# Nanobody replacements against a rhodanese domain-containing protein

The target is a rhodanese domain-containing protein from Erysipelotrichaceae, possibly just one domain of it.

Target sequence: MLDEQPLIIDVRQPDEFAHGHIPGAINVPLTDIVELTLEDEAILVCQTGRQSFAAKLILDDKGFRTKRMVNGMLQWEGPLE

Starting nanobody: QVQLVESGGGSVQAGGSLRLSCVASGDTSSIFAMGWFRQAPGKEREGVAALVTSRRVKYYADSVKGRFTVSLDNAKNTVYLQMNSLKPEDTALYYCAASLTRGILSVKEQYFDYWGQGTQVTVSA

Modelled complex:
Amino acid sequence: MLDEQPLIIDVRQPDEFAHGHIPGAINVPLTDIVELTLEDEAILVCQTGRQSFAAKLILDDKGFRTKRMVNGMLQWEGPLE
Amino acid sequence: QVQLVESGGGSVQAGGSLRLSCVASGDTSSIFAMGWFRQAPGKEREGVAALVTSRRVKYYADSVKGRFTVSLDNAKNTVYLQMNSLKPEDTALYYCAASLTRGILSVKEQYFDYWGQGTQVTVSA
């Protein structure tokens, strides 16, 4: 009912995203991360955690607040969209 | 179906500012993201700036970062592009574009489903 939800950025490729992603996640492939601007703290997700680590380095260097899902989608036990 | 109408283009001297507007009508509740593209003579159309309709995530081309700001007024279904510190290299036909609800934010043309007619921006030295 409430619109309050975490900002989740999925840095996988669009075809991976389409096969299942965390509800409400926004797909921004790693190759596009350098041009991203975040208005809120974001949780970065990829399949295993490796790409989201790279994304975090880029976004942190630009002054944004980010967290990572350390083991990515492999650890996700919630619903998928 | 969505219709997009741009306005606010014109001529300005280098260092000046312009504000582009794009009003969306039709099935606007289905829009996931809106953005701006531009095409200079003899060049490919390129993404300039975009945002998701929640306004929580924005995208700026490196060439305009720090000078351009994209914003959205959901009550008016209007996306804006505030262009400051304009350079002659910013001269182009500027297009508004909208992407349907797919969860993907990108400034590649293939992810945008609806396009306006364009508004000309000319920056003289």

Numbering runs sequentially along each chain and follows no antibody scheme. All structures and changes in binding here are predictions, not measurements.

The starting nanobody sits on the target mainly through CDR2 and CDR3. Its Arg56, Lys58 and framework Tyr60 pair backbone to backbone with target Glu39, Thr37 and Glu35, while Val57 rests against target Leu7, Leu36 and Leu38. Arg56 and Lys58 also form salt bridges with target Asp40 and Glu39, respectively. In CDR3, Gly103 and Leu105 hydrogen-bond to the backbone of target Asn27, and Ile104 lies against target Phe17. CDR1 contributes Phe32, which touches target Ile26.

Each mutant is built on, and compared with, the best design so far, called the parent sequence.

1. K58R/L105F is more likely to bind, by the model, and becomes the parent sequence. In CDR2, Arg58 keeps the backbone pairing with target Thr37 and the salt bridge to Glu39. In CDR3, Phe105 keeps its backbone bond to target Asn27 and adds packing against Val28 and Leu36. Covering those nonpolar side chains is a plausible source of the gain, although this mutant cannot separate the two replacements.

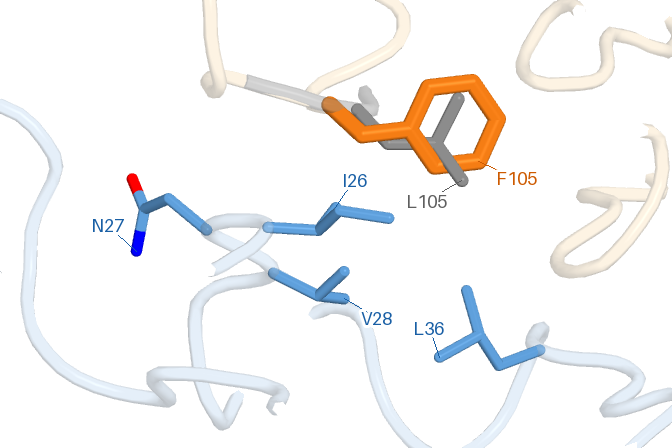
L105F, with the old side chain gray, the new one orange, and target Ile26, Asn27, Val28 and Leu36 blue. Dashes in these pictures mark polar contacts in a single prediction; a bond that most other predictions lack is treated as absent in the text.

2. R56L/G103A is predicted to be tolerated, with no clear gain, and is not kept. Leu56 only leans on target Glu39, giving up the arginine's salt bridges to Asp3 and Asp40 and its contacts with Gln5 and Leu7. The nanobody's neighboring Arg55 takes over at Gln5 and Leu7, while Ala103 adds contact with target Phe17. These gains may offset the losses.

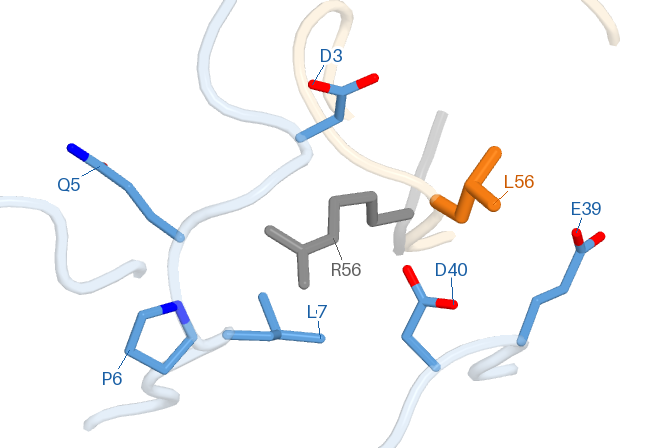
R56L beside target Asp3, Gln5, Leu7, Glu39 and Asp40.

3. V57G/F105L scores far below the parent sequence and is discarded. The model cannot place the nanobody reliably, so there are no new contacts to read. Glycine removes the side chain that met target Leu7, Leu36 and Leu38, and leucine replaces the ring over Val28 and Leu36. Either loss of nonpolar bulk could be responsible.

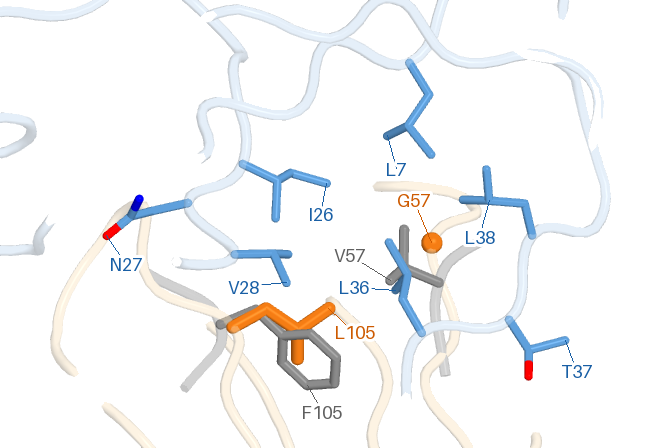
V57G/F105L with target Leu7, Val28, Leu36 and Leu38.

4. With I104L, predicted affinity rises, and the replacement is carried forward. Ile104 in CDR3 lay against target Pro14 and Phe17, whereas Leu104 lies against Pro14 and Asn27. The two side chains have the same size and similar hydrophobicity, so the benefit presumably comes from shape, with leucine branching one carbon farther from the backbone.

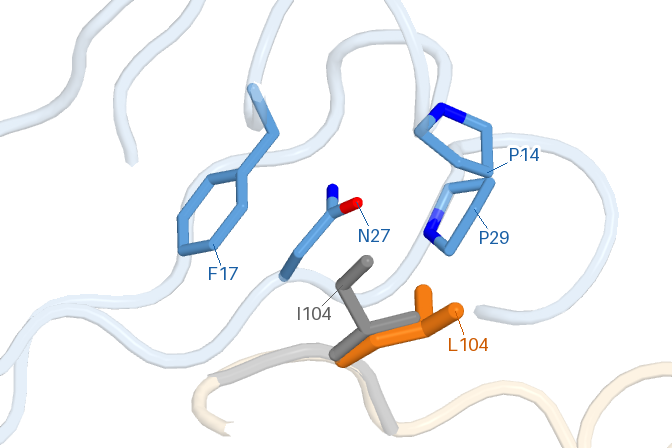
I104L among target Pro14, Phe17, Asn27 and Pro29.

5. F105R/S106P is predicted to be severely damaging and is dropped. No dependable complex emerges. In the parent sequence, Phe105 covers target Val28 and Leu36, and Ser106 touches target Pro29 and hydrogen-bonds to Asp32. Arginine would bring a charge to a nonpolar patch, and proline would remove the hydroxyl and constrain the loop. Their shares of the damage are unknown.

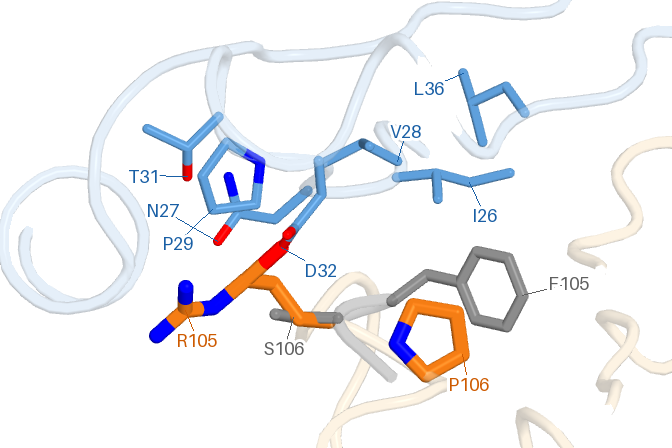
F105R/S106P near target Val28, Pro29, Asp32 and Leu36.

6. F105P is much less likely to bind, by the model, and is set aside. Again the nanobody has no well-defined placement. Proline lacks both the aromatic ring that covered target Val28 and Leu36 and the amide hydrogen used in backbone pairing. It may therefore undo the packing and the link to target Asn27 together.

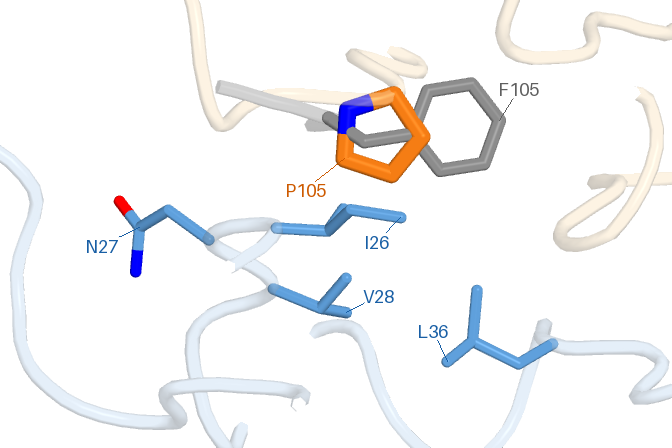
F105P with target Ile26, Asn27, Val28 and Leu36.

7. Y59H is computed to be favorable and joins the parent sequence. His59 in CDR2 rests on target Glu35, as the tyrosine did, and the backbone of framework Asp62 regains a hydrogen bond to that glutamate. A smaller polar ring may sit more comfortably beside the carboxylate, but the contacts change too little to explain the gain firmly.

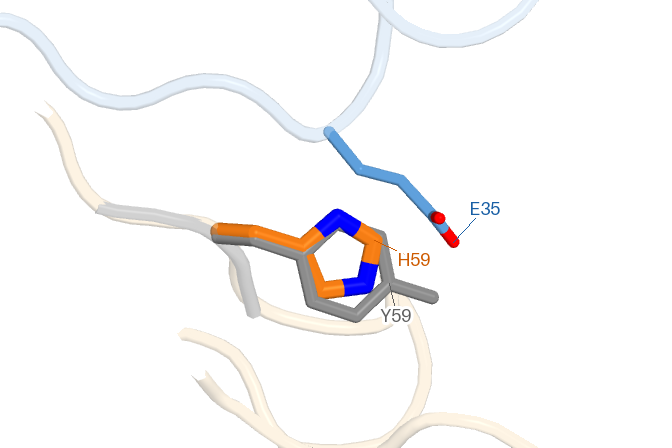
Y59H next to target Glu35.

8. Y111W scores about level with the parent sequence and is not adopted. Tyr111 in CDR3 only grazes target Pro14. The larger tryptophan makes proper contact with it, and the nanobody's Leu104 also reaches target Pro29. Extra contact at what seems to be the rim of the interface brings no clear return.

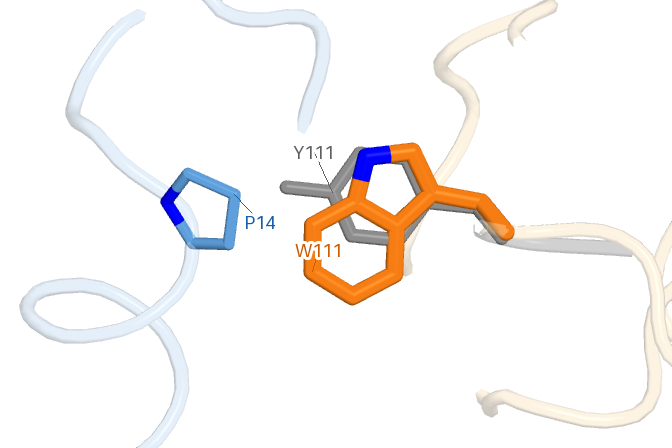
Y111W next to target Pro14.

9. With F32P/R58T, predicted affinity falls, so the parent sequence stands. Pro32 in CDR1 loses the phenylalanine's contact with target Ile26. Thr58 retains the backbone pairing with target Thr37 but cannot form the salt bridge to Glu39. Nanobody Arg56 also loses its bridge to target Asp40 and yields Gln5 and Leu7 to Arg55. The cost cannot be assigned to one replacement.

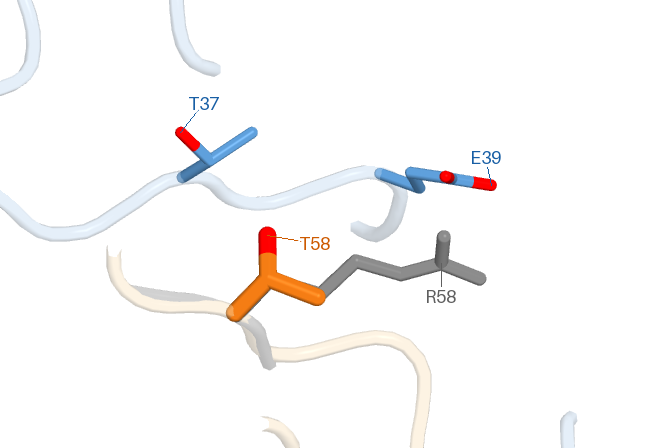
R58T with target Thr37 and Glu39.

10. L104N is computed to be unfavorable and is not kept. Where leucine packed against target Pro14 and Asn27, asparagine only brushes them and Phe17, and the nanobody's Ser106 loses contact with target Pro29. Asparagine branches like leucine but is polar, which suggests that this position needs nonpolar character as well as shape.

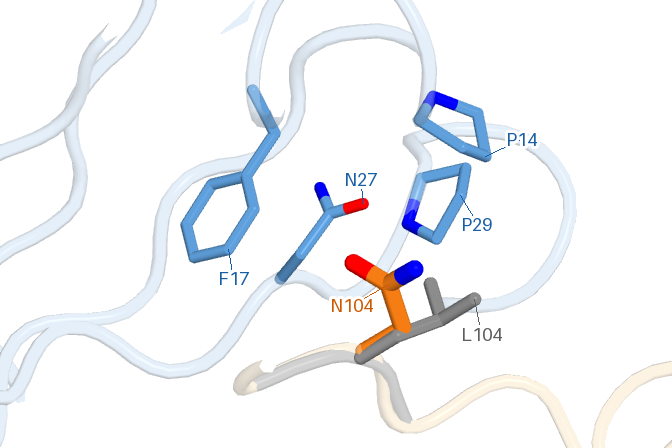
L104N among target Pro14, Phe17, Asn27 and Pro29.

11. R58Y is predicted to be advantageous and is carried forward. Tyr58 preserves the backbone pairing and exchanges the salt bridge to target Glu39 for packing on both Thr37 and Glu39. A broad ring over these side chains may be worth more than an ion pair competing with water. Nanobody Arg55 again displaces Arg56 at target Gln5 and Leu7, but that switch also occurred in mutants 2 and 9, so it is a poor guide to outcome.

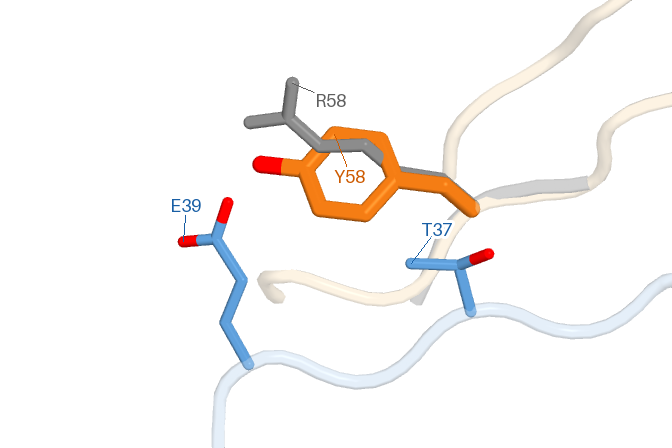
R58Y with target Thr37 and Glu39.

12. V52L/S106F scores far below the parent sequence and is rejected. Leu52 in CDR2 touches target Ile26, just as valine did. Phe106 spreads across target Pro14, Pro29 and Asp32 but loses the serine's hydrogen bond to Asp32. Covering a carboxylate without satisfying it could be costly, and so could extra bulk at position 52; neither replacement is tested alone.

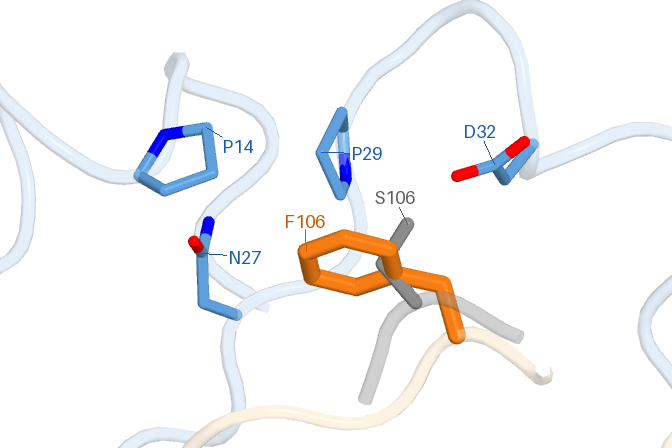
S106F with target Pro14, Asn27, Pro29 and Asp32.

13. With Y58R/K108Y, predicted affinity falls sharply, and both replacements are dropped. Arg58 recovers the salt bridge to target Glu39 at the expense of the ring's packing. In CDR3, Tyr108 hardly reaches target Asp32, with which lysine formed a salt bridge. Arginine and tyrosine at 58 differed less in mutant 11, so losing Lys108 probably adds to the penalty.

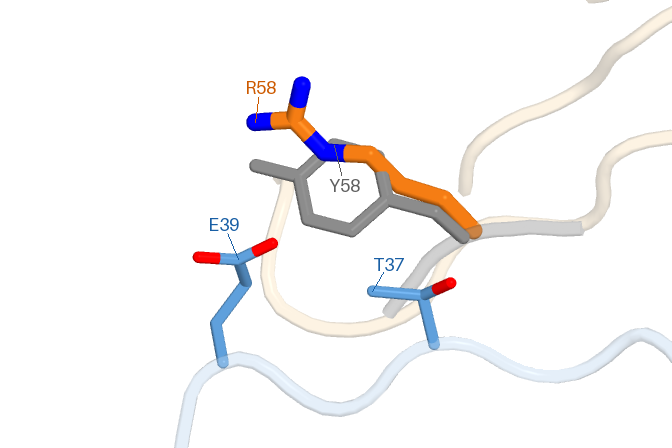
Y58R with target Thr37 and Glu39.

14. G103R is predicted to be tolerated, scoring much like the parent sequence, which stays unchanged. Arg103 keeps the backbone bond to target Asn27, lies along Phe17 and Gly24, and hydrogen-bonds to the backbones of Gly24 and Ala25. There is evidently room for a long side chain, though the cost of ordering and desolvating it may cancel the new contacts.

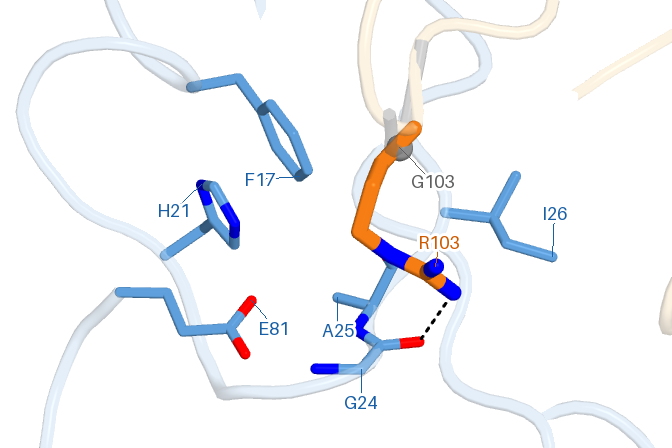
G103R near target Phe17, Gly24 and Ala25.

15. F105L is computed to be strongly unfavorable and is not retained. Leu105 still bonds to target Asn27 and touches Val28, but falls short of Leu36. The nanobody's Ser106 and Lys108 both lose their hold on target Asp32, suggesting that the ring helps seat this stretch of CDR3. This isolated reversal supports a role for Phe105 in mutants 1 and 3.

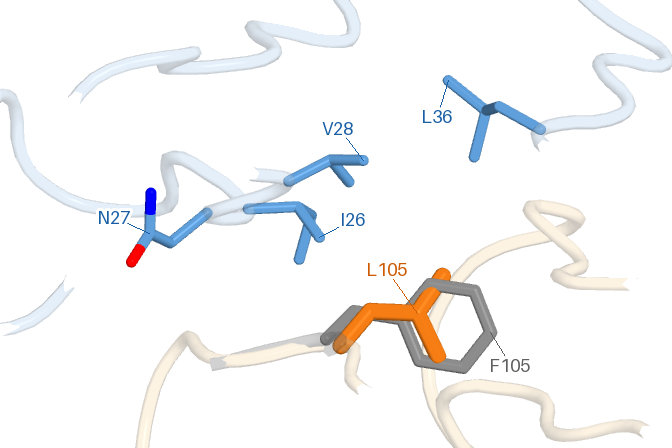
F105L with target Ile26, Asn27, Val28 and Leu36.

16. Y58H is less likely to bind, by the model, so tyrosine stays. His58 maintains the backbone pairing, touches target Glu39 and hydrogen-bonds to it, but no longer packs against Thr37. As with arginine, a polar interaction with the glutamate does not seem to make up for the coverage provided by the larger ring.

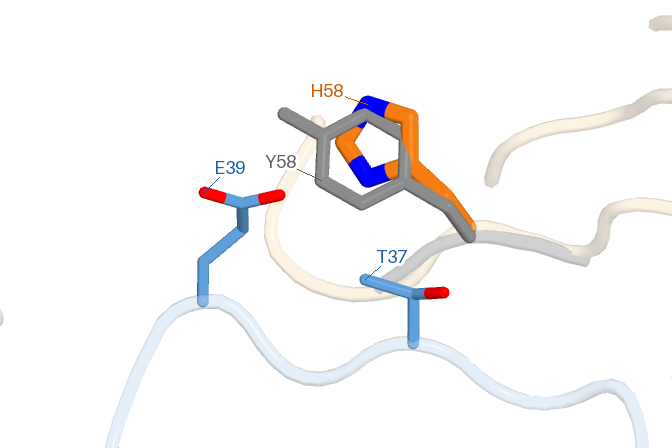
Y58H with target Thr37 and Glu39.

17. F105Y scores below the parent sequence and is left behind. Tyr105 keeps the contacts with target Asn27, Val28 and Leu36 and adds Ile26, while framework Tyr60 loses its packing on target Thr37. The added hydroxyl finds no hydrogen-bond partner on the target and may be poorly accommodated among these nonpolar side chains.

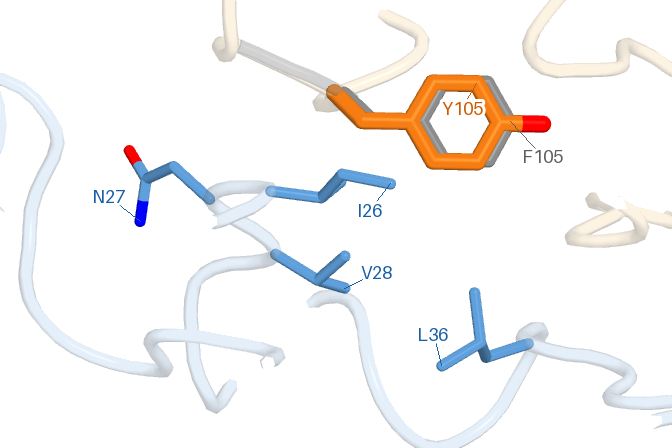
F105Y with target Ile26, Asn27, Val28 and Leu36.

18. Y111L leaves predicted affinity essentially unchanged and is not taken up. Leu111 makes no consistent contact with the target, whereas tyrosine skimmed Pro14. Together with the tryptophan mutant, this suggests that position 111 contributes little, whether it reaches the target or not.

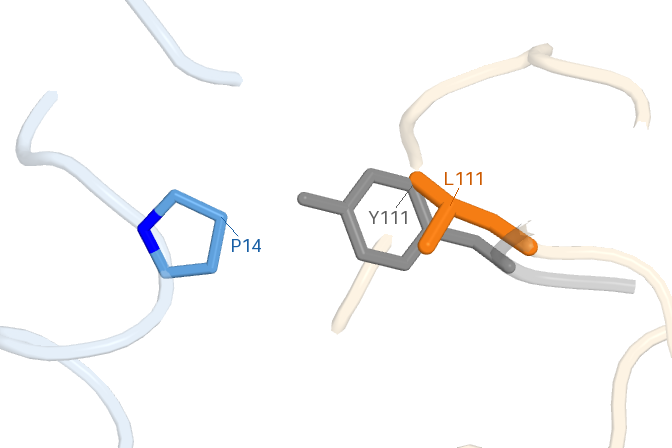
Y111L next to target Pro14.

19. V57A is predicted to be highly damaging and is discarded. Val57 nestles against target Leu7 and Leu38, but alanine only skims Leu36, Thr37 and Leu38. Removing two methyl groups probably leaves a gap at a nonpolar anchor point. The glycine in mutant 3 may have suffered for the same reason.

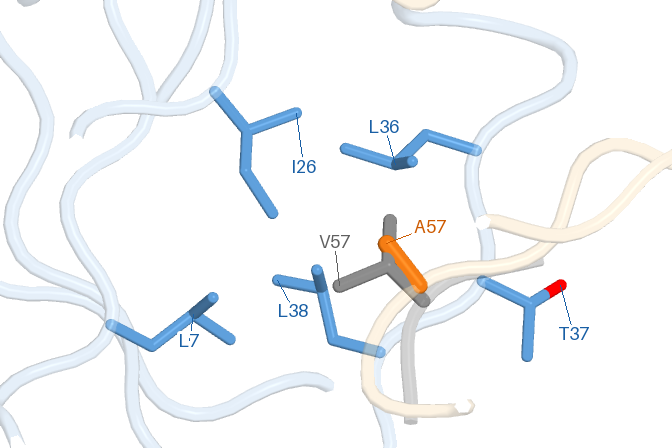
V57A among target Leu7, Leu36, Thr37 and Leu38.

The best design overall is mutant 11, which differs from the start by K58Y/Y59H/I104L/L105F. It scores far above the starting nanobody, and its interface is predicted with confidence.

Final nanobody: QVQLVESGGGSVQAGGSLRLSCVASGDTSSIFAMGWFRQAPGKEREGVAALVTSRRVYHYADSVKGRFTVSLDNAKNTVYLQMNSLKPEDTALYYCAASLTRGLFSVKEQYFDYWGQGTQVTVSA

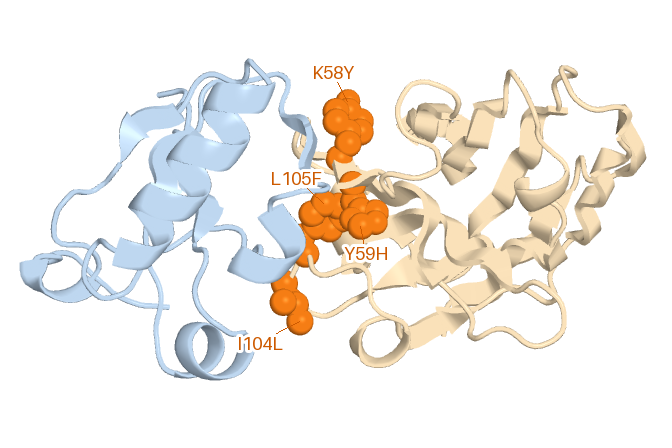
The final complex, with the target pale blue, the nanobody pale orange, and side chains that differ from the start as orange spheres.

The predictions favor a binder that pairs its backbone with target Asn27, Glu35, Thr37 and Glu39 and fills the nonpolar surface alongside. The clearest anchors are nanobody Val57, against target Leu7 and Leu38, and Phe105, over target Val28 and Leu36. Shrinking either is strongly disfavored, as is proline at 105, and even an added hydroxyl on that ring carries a predicted cost.

Around these anchors, the model prefers nonpolar leucine at 104 against target Pro14, a broad tyrosine ring at 58 across target Thr37 and Glu39, and histidine at 59 beside target Glu35. Target Asp32 appears to want polar partners, supplied by nanobody Ser106 and Lys108, though the evidence comes from double mutants, as does the case for leaving nanobody Phe32 and Val52 on target Ile26. Nanobody positions 103 and 111, and perhaps 56, accept quite different side chains with little predicted change. The predictions discourage trading the fit at 57 and 105, or the polar contacts to target Asp32, for extra contact elsewhere.